User: The target is a DUF3368 domain-containing protein from Cytophagales: MHQEYSVTIADTSCLILLDKIGELHMLKRVFGTVQVTEEIAKEFNKPLPSWINIVAVTNKQYVQLIQLEVDLGEASAIAYAVESNIILLILDDWRARRLASKLNLKFTGTLGILLKAKELKLIERISPTLDKIQKTNFRFSDKVLKEILTLAGEN

The starting minibinder is: MERLSRAELQRLFWDYLNILYWLDAADDDDDGGGDDDDIRRRFSEEEFQYLRKAAIRFLNSSQ

Predicted structure:
């Protein structure tokens, strides 16, 4: 991909997680331009850093239709991505990822953020951040974590 | 082995990560997912290893 992405956070729990472990700034450093929908901003329910742009979905009825499949925050972000070009969604939830895939949308997740941060040399190792994540309710299987560490060369 | 551009490697890297998420979800619980099993069968072991190698190469390459 030669084009710059506008990154839209589609999963409020990703924002909450990164904030809880003190790594929210990683989004700005990895992606530059970071967006959340009005619905996700409301769900986060805390002041957002000034570098996160709050965006509005035009087609509110489409949000309501998508909400039959996924939560409101995710529905708003997916609807926004459909209205817009060159959007990368940040999604970890299985149901939301399945829908985004069916809609031919581009997405990654929390683990992708970490690996990209290391690739950009913004962090030296992903292991310390993974350790913080494992102390929260945000869980990945041991199999996936082992593979991610192998990809990173940290085993 | 053919050289891929950095942009092509990055695309394959994202694809590989999305497959890992997919496999992780399927391993945990498969009560209702006939369609999910079909997605698993769309990728041969050879395609999986190709994507894995591309992801490793992307992460090891300097910007």
């Amino acid at each position: 991909m030669h084009q710059e992405y506008s990154v839209t956070i589609a999963d409020t729990s990703c924002l909450i997680l990164l904030d809880k472990i003190g790594e929210l700034h990683m989004l700005k450093r990895v992606f530059g331009t970071v967006q959340v929908t009005e619905e996700i901003a409301k769900e986060f329910n805390k002041p957002l850093p000034s570098w996160i742009n709050i965006v509005a979905v035009t087609n509110k009825q489409y949000v309501q239709l998508i909400q039959l499949e996924v939560d409101l925050g995710e529905a708003s972000a997916i609807a926004y991505a459909v209205e817009s070009n060159i959007i990368l969604l940040i999604l970890d939830d299985w149901r939301a990822r399945r829908l985004a895939s069916k809609l031919n949308l581009k997405f990654t997740g929390t683990l992708g953020i970490l690996l990209k941060a290391k690739e950009l040399k913004l962090i030296e190792r992903i292991s310390p951040t993974l350790d913080k994540i494992q102390k929260t309710n945000f869980r990945f299987s041991d199999k996936v974590l082992k593979e991610i560490l192998t990809l990173a060369g940290e085993n | 082995m053919e050289r891929l551009s950095r942009a092509e490697l990055q695309r394959l890297f994202w694809d590989y990560l999305n497959i890992l998420y997919w496999l992780d979800a399927a391993d945990d619980d498969d009560d209702g997912g006939g369609d999910d099993d079909d997605i698993r069968r769309r990728f041969s072991e050879e395609e999986f290893q190709y994507l894995r190698k591309a992801a490793i190469r992307f992460l090891n390459s300097s910007q």

Expert: The structures and binding effects that follow, however plausible, are computed rather than measured.

User: The binder's loop residue Asp35 forms a salt bridge with the target's Arg98. Does changing aspartate 35 to histidine weaken or strengthen the association?

Expert: Neither, in the prediction, so Asp35 stays. Histidine finds no steady partner, suggesting that the bridge is dispensable.

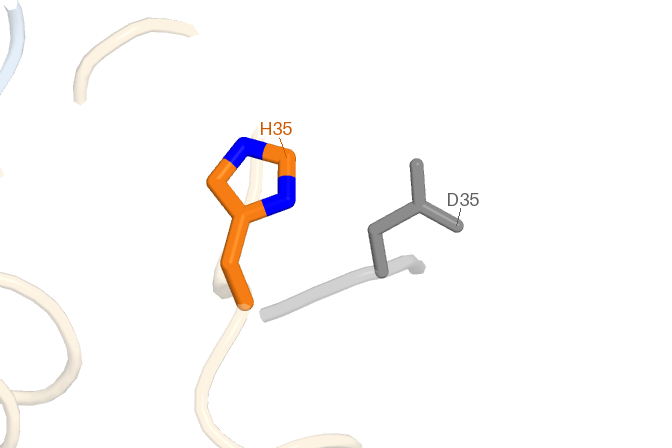
Aspartate 35 to histidine, with the old side chain gray and the new orange; target residues, blue elsewhere, are too distant to draw. Dashes in these pictures mark polar contacts in a single prediction; the text follows the consensus of the predictions, so the two can differ.

User: In helix 3, Leu59 packs against the target's Leu115, Glu119 and Leu151. How does leucine 59 to glutamine stack up against the running best?

Expert: Far behind on predicted binding, with no reliable complex. A polar amide probably suits that leucine-lined patch poorly.

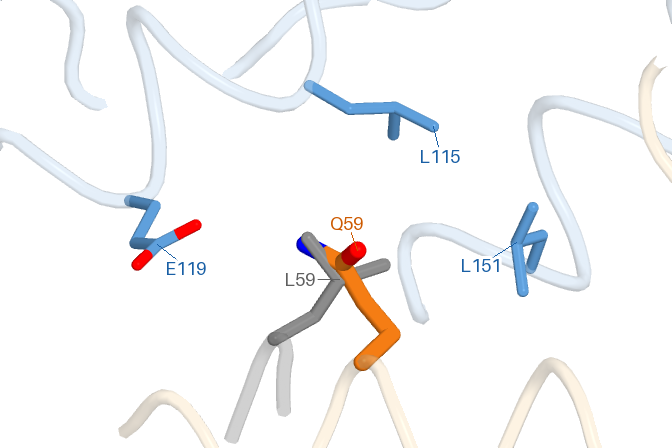
Leucine 59 to glutamine, beside target Leu115, Glu119 and Leu151.

User: In helix 1, Leu17 touches the target's Leu115. Does leucine 17 to valine push affinity up or down?

Expert: Up, as modelled, making this the running best. Val17 rests against target Gly112, and binder Leu20 gains contact with target Ile148. The shorter side chain may let the helix settle closer.

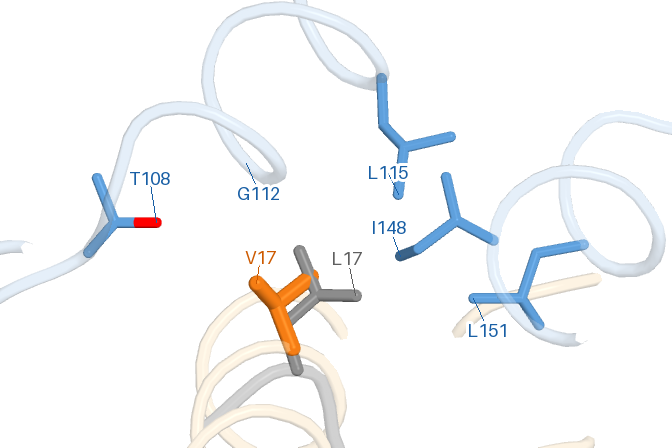
Leucine 17 to valine, near target Gly112, Leu115 and Ile148.

User: Asp27, in helix 1, pairs with the target's Lys143. Aspartate 27 to glutamate: keep or toss?

Expert: Either, since predicted binding is about level; Asp27 stays for now. Glutamate makes the same salt bridge, so either length apparently serves.

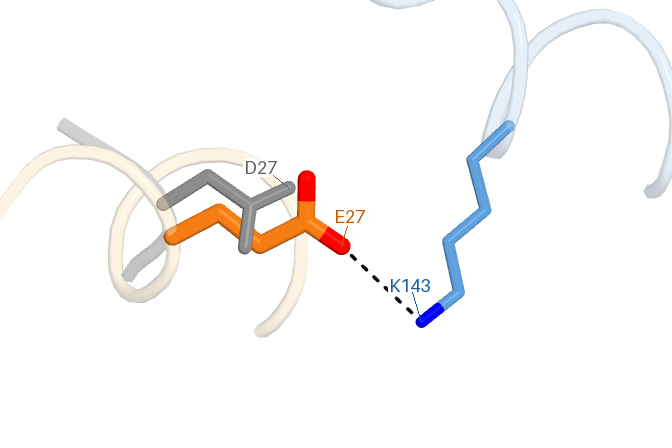
Aspartate 27 to glutamate, beside target Lys143.

User: Take glutamine 10, arginine 11, tryptophan 14 and aspartate 27, all to glutamate. Gln10 hydrogen-bonds to the target's Lys116, Arg11 has no steady partner, Trp14 covers its Thr108, Gly112 and Lys116, and Asp27 pairs with its Lys143. Stronger binder, weaker binder or no change?

Expert: A stronger binder is predicted, and all four carry forward. Glu10 and Glu14 form salt bridges with target Lys116, and Glu11 with Lys106. Glu14 also hydrogen-bonds to target Thr108, while Glu27 lies against Ser141 and Lys143. Matching the lysines' positive charge plausibly helps, though no substitution can be credited alone.

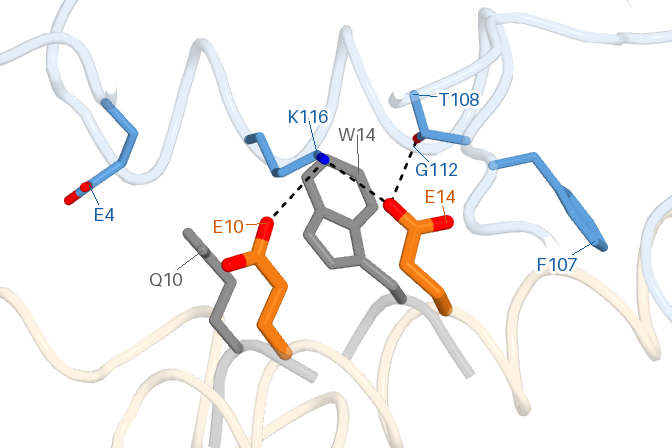
Tryptophan 14 and glutamine 10 to glutamate, near target Thr108, Gly112 and Lys116.

User: The binder's loop residue Gly32 has no steady target contact. What happens to affinity with glycine 32 to alanine?

Expert: Computed affinity holds steady, and glycine stays. Alanine makes no lasting contact either.

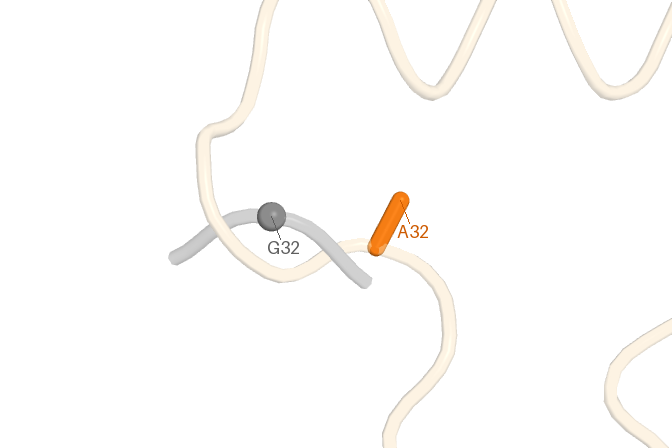
Glycine 32 to alanine, with no target residue close enough to draw.

User: Consider glutamate 10 to leucine, glutamate 14 to aspartate, alanine 25 to tyrosine and serine 61 to threonine. Both glutamates pair with the target's Lys116, Ala25 touches its Trp94, and Ser61 grazes its Glu119. Does the association weaken or strengthen?

Expert: It is predicted to weaken greatly. Leu10 merely packs against target Lys116 and Glu4, and Asp14 bonds to target Tyr5 instead of Thr108. Tyr25 adds contacts around target Trp94, while Thr61 changes little. Losing the bridges to Lys116 may outweigh those additions.

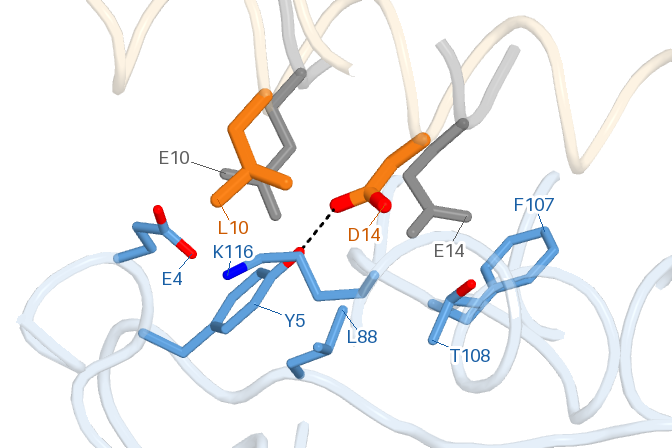
Glutamate 14 to aspartate and glutamate 10 to leucine, near target Glu4, Tyr5, Thr108 and Lys116.

User: Try tyrosine 16 to tryptophan, leucine 20 to valine, leucine 23 to isoleucine and aspartate 24 to lysine. Along helix 1, Tyr16 and Leu20 meet the target's Glu147, Leu23 brushes its Val144, and Asp24 hydrogen-bonds to its Ser141. How does this compare with the running best?

Expert: It falls far behind in predicted binding, without a dependable structure. Lysine cannot accept hydrogen bonds as Asp24 does, which is one possible cause among several.

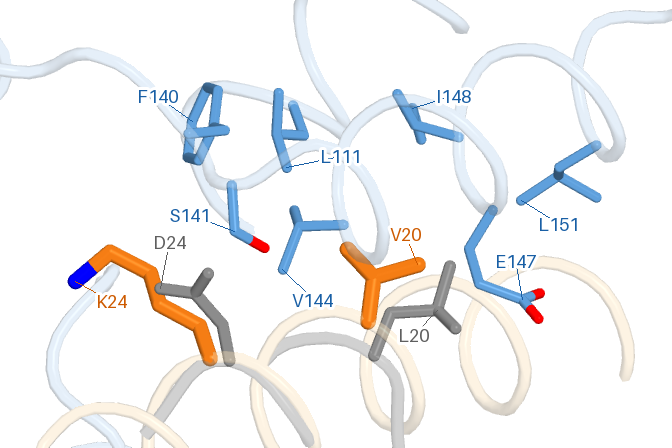
Aspartate 24 to lysine and leucine 20 to valine, near target Ser141, Val144, Glu147 and Ile148.

User: In helix 3, Phe58 lies against the target's Lys116. Does phenylalanine 58 to leucine move affinity up or down?

Expert: Sharply down, as computed. Leucine makes no steady contact, and binder Phe13 and Glu14 also lose their hold on Lys116. The ring may help position that lysine for its other partners.

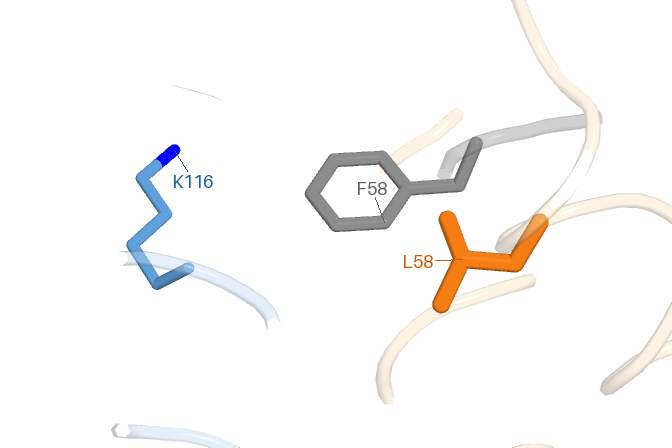
Phenylalanine 58 to leucine, beside target Lys116.

User: Now glutamate 11 to tyrosine, valine 17 to leucine, leucine 20 to glutamine and aspartate 37 to serine. Glu11 and Asp37 pair with the target's Lys106 and Arg98, Val17 now only skims its Gly112 region, and Leu20 packs against its Glu147 and Ile148. Keep or toss?

Expert: Toss; predicted binding is far worse, and no convincing complex emerges. The set removes charge pairs, undoes the helpful valine and makes a hydrophobic contact polar, any of which could contribute.

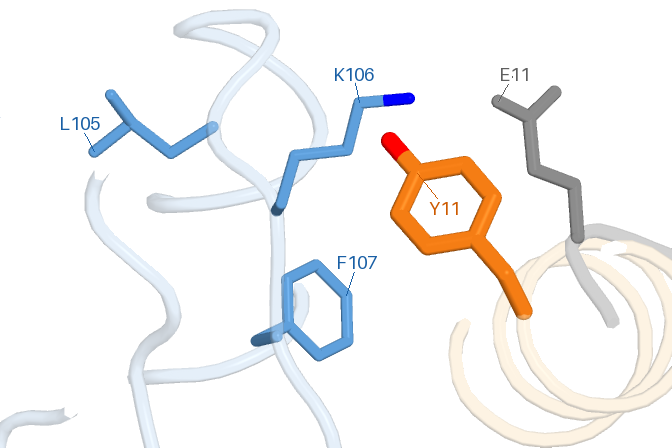
Glutamate 11 to tyrosine, laid onto the earlier pose near target Leu105, Lys106 and Phe107.

User: In helix 1, Phe13 sits against the target's Gly112, Leu115 and Lys116. Is phenylalanine 13 to tyrosine stronger, weaker or unchanged?

Expert: Weaker, by prediction. Tyrosine keeps only Leu115, and binder Glu10 and Glu11 lose their salt bridges. The added hydroxyl probably fits poorly here and disturbs its neighbours.

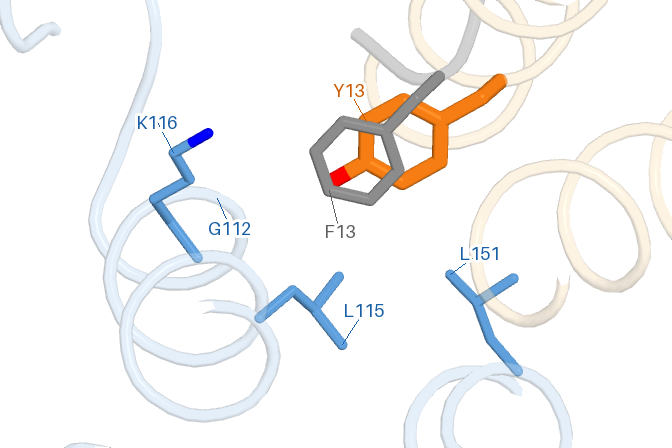
Phenylalanine 13 to tyrosine, among target Gly112, Leu115, Lys116 and Leu151.

User: What happens to affinity with serine 5 to threonine, leucine 23 to isoleucine, aspartate 28 to glutamine and aspartate 38 to glutamate? Leu23 brushes the target's Val144; the others have no steady partners.

Expert: Modelled affinity rises, and this becomes the running best. Ile23 packs against target Lys143 and Val144, and Gln28 hydrogen-bonds to the backbone of target Arg139. Thr5 and Glu38 remain unengaged, so the gain plausibly comes from extending helix 1's grip, though neither new contact is tested alone.

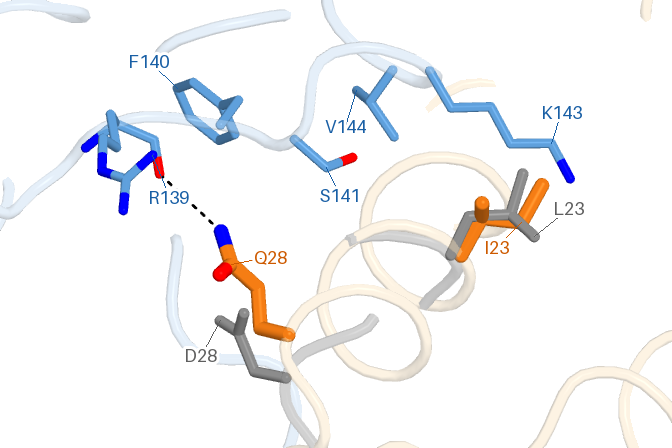
Leucine 23 to isoleucine and aspartate 28 to glutamine, near target Arg139, Lys143 and Val144.

User: Take tyrosine 21 to arginine, aspartate 24 to serine, arginine 52 to phenylalanine and serine 61 to asparagine. Tyr21 nestles among the target's Arg97, Leu111 and Phe140, hydrogen-bonding to its Asp92 and nearby backbone. The others bond to its Ser141, Glu147 and Glu119, respectively. Does binding weaken or strengthen?

Expert: The prediction is much weaker binding, with no trustworthy placement. Losing Tyr21's combination of ring and hydroxyl is a likely contributor, but other bonds are at stake too.

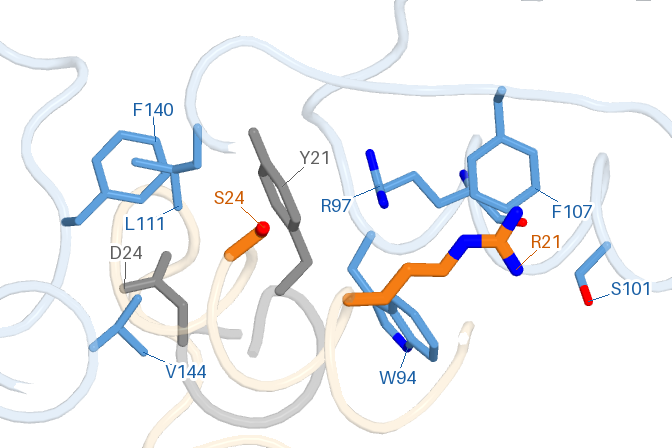
Tyrosine 21 to arginine and aspartate 24 to serine, laid onto the earlier pose near target Arg97, Leu111 and Phe140.

User: Consider tyrosine 16 to valine, glutamine 28 to methionine, aspartate 30 to alanine and serine 62 to valine. The old residues bond to the target's Glu147, Arg139, Arg95 and Glu119, respectively. How does the variant stack up?

Expert: Far behind the running best in computed binding. Val16 and Val62 only pack, against target Leu151 and Glu119, while Met28 and Ala30 lack steady partners. The binder shifts, perhaps because these nonpolar side chains cannot replace the polar bonds.

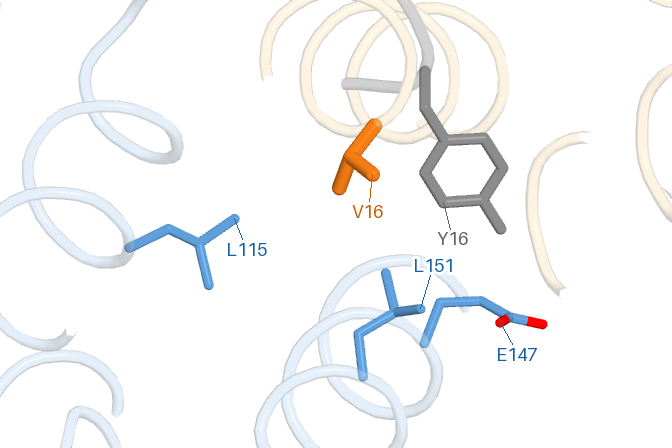
Tyrosine 16 to valine, near target Leu115, Glu147 and Leu151.

User: What about leucine 20 to valine, tyrosine 21 to leucine, aspartate 24 to alanine and glycine 32 to tryptophan? The first three grip the target's Ile148, Asp92 and Ser141, respectively, and Gly32's backbone now bonds to its Trp94 and Arg98. Is affinity up or down?

Expert: Far down, in the prediction, and the binder's position is uncertain. Trimming the middle of helix 1 probably sacrifices both packing and hydrogen bonds, though the tryptophan could also matter.

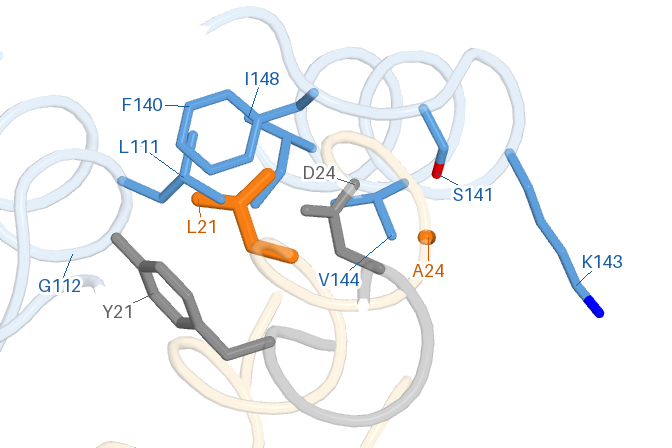
Tyrosine 21 to leucine and aspartate 24 to alanine, laid onto the earlier pose near target Leu111, Phe140 and Ser141.

User: Try aspartate 24 to serine, glutamate 27 to tyrosine, aspartate 31 to glutamate and glycine 33 to serine. Asp24 bonds to the target's Ser141, Glu27 touches its Ser141 and Lys143, and the loop pair graze its Arg95 and Trp94. Keep or toss?

Expert: Toss; modelled binding worsens greatly. Tyr27 hydrogen-bonds to target Lys143, but Ser24 retains only packing against target Val144, and the loop pair make no steady contact. Losing the Ser141 bonds is a plausible cause, since every set replacing Asp24 so far fares badly.

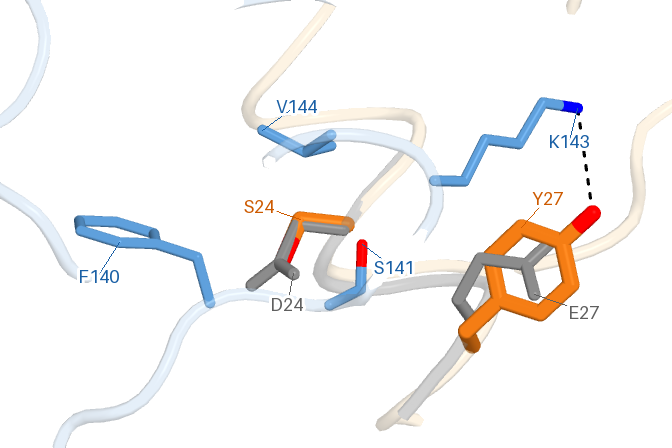
Aspartate 24 to serine and glutamate 27 to tyrosine, near target Ser141, Lys143 and Val144.

User: With Gly32's backbone now bonded to the target's Trp94 and Arg98, is glycine 32 to alanine stronger, weaker or unchanged?

Expert: No change is predicted, so glycine stays. Alanine loses those bonds, suggesting that they contribute little.

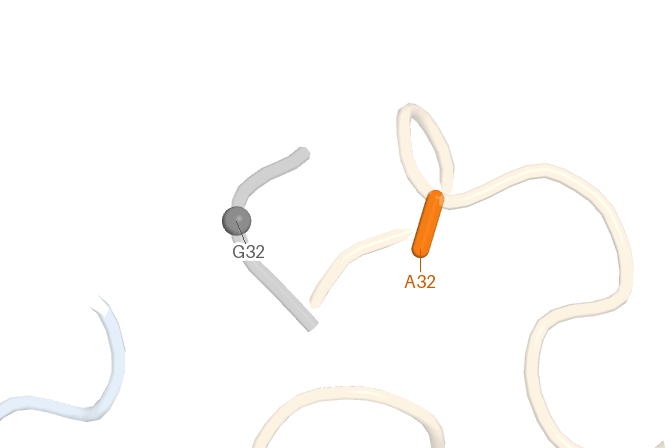
Glycine 32 to alanine, with the old binder laid onto the new pose and no target residue close enough to draw.

User: Which design is best overall, and what does this target want?

Expert: The best combines Val17, the four-glutamate set and the set containing Ile23 and Gln28. It has a confidently modelled interface and is predicted to bind far better than the start: MERLTRAELEELFEDYVNILYWIDAAEQDDDGGGDDDEIRRRFSEEEFQYLRKAAIRFLNSSQ

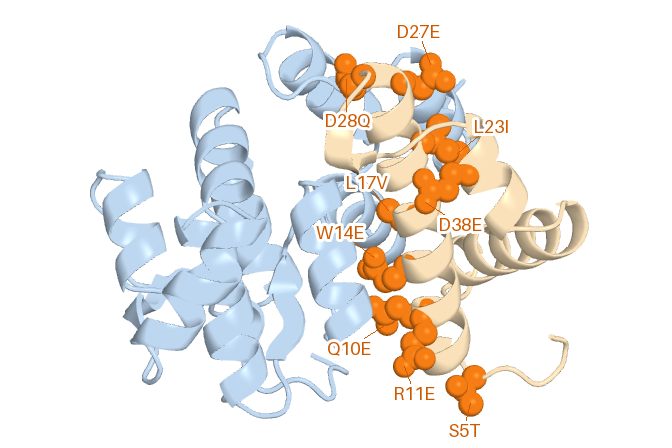
The final complex, with the target pale blue, the binder pale orange and the changed side chains as orange spheres.

Single substitutions give the clearest lessons. The predictions favor binder Phe13 and Leu59 against the target's Leu115 patch, Phe58 against its Lys116, and the compact Val17 near its Gly112.

Grouped substitutions suggest, less certainly, glutamates at binder positions 10, 11 and 14 facing target Lys106 and Lys116. They also favor keeping binder Tyr16, Leu20, Tyr21 and Asp24 for packing and hydrogen bonds along helix 1, with Ile23 and Gln28 extending the contact. Binder loop positions 32 and 35 tolerate alanine and histidine, respectively.

The predictions argue against adding polar groups at binder positions 13 or 59, removing the ring at 58, or giving up the bonds to target Asp92, Lys116 and Ser141.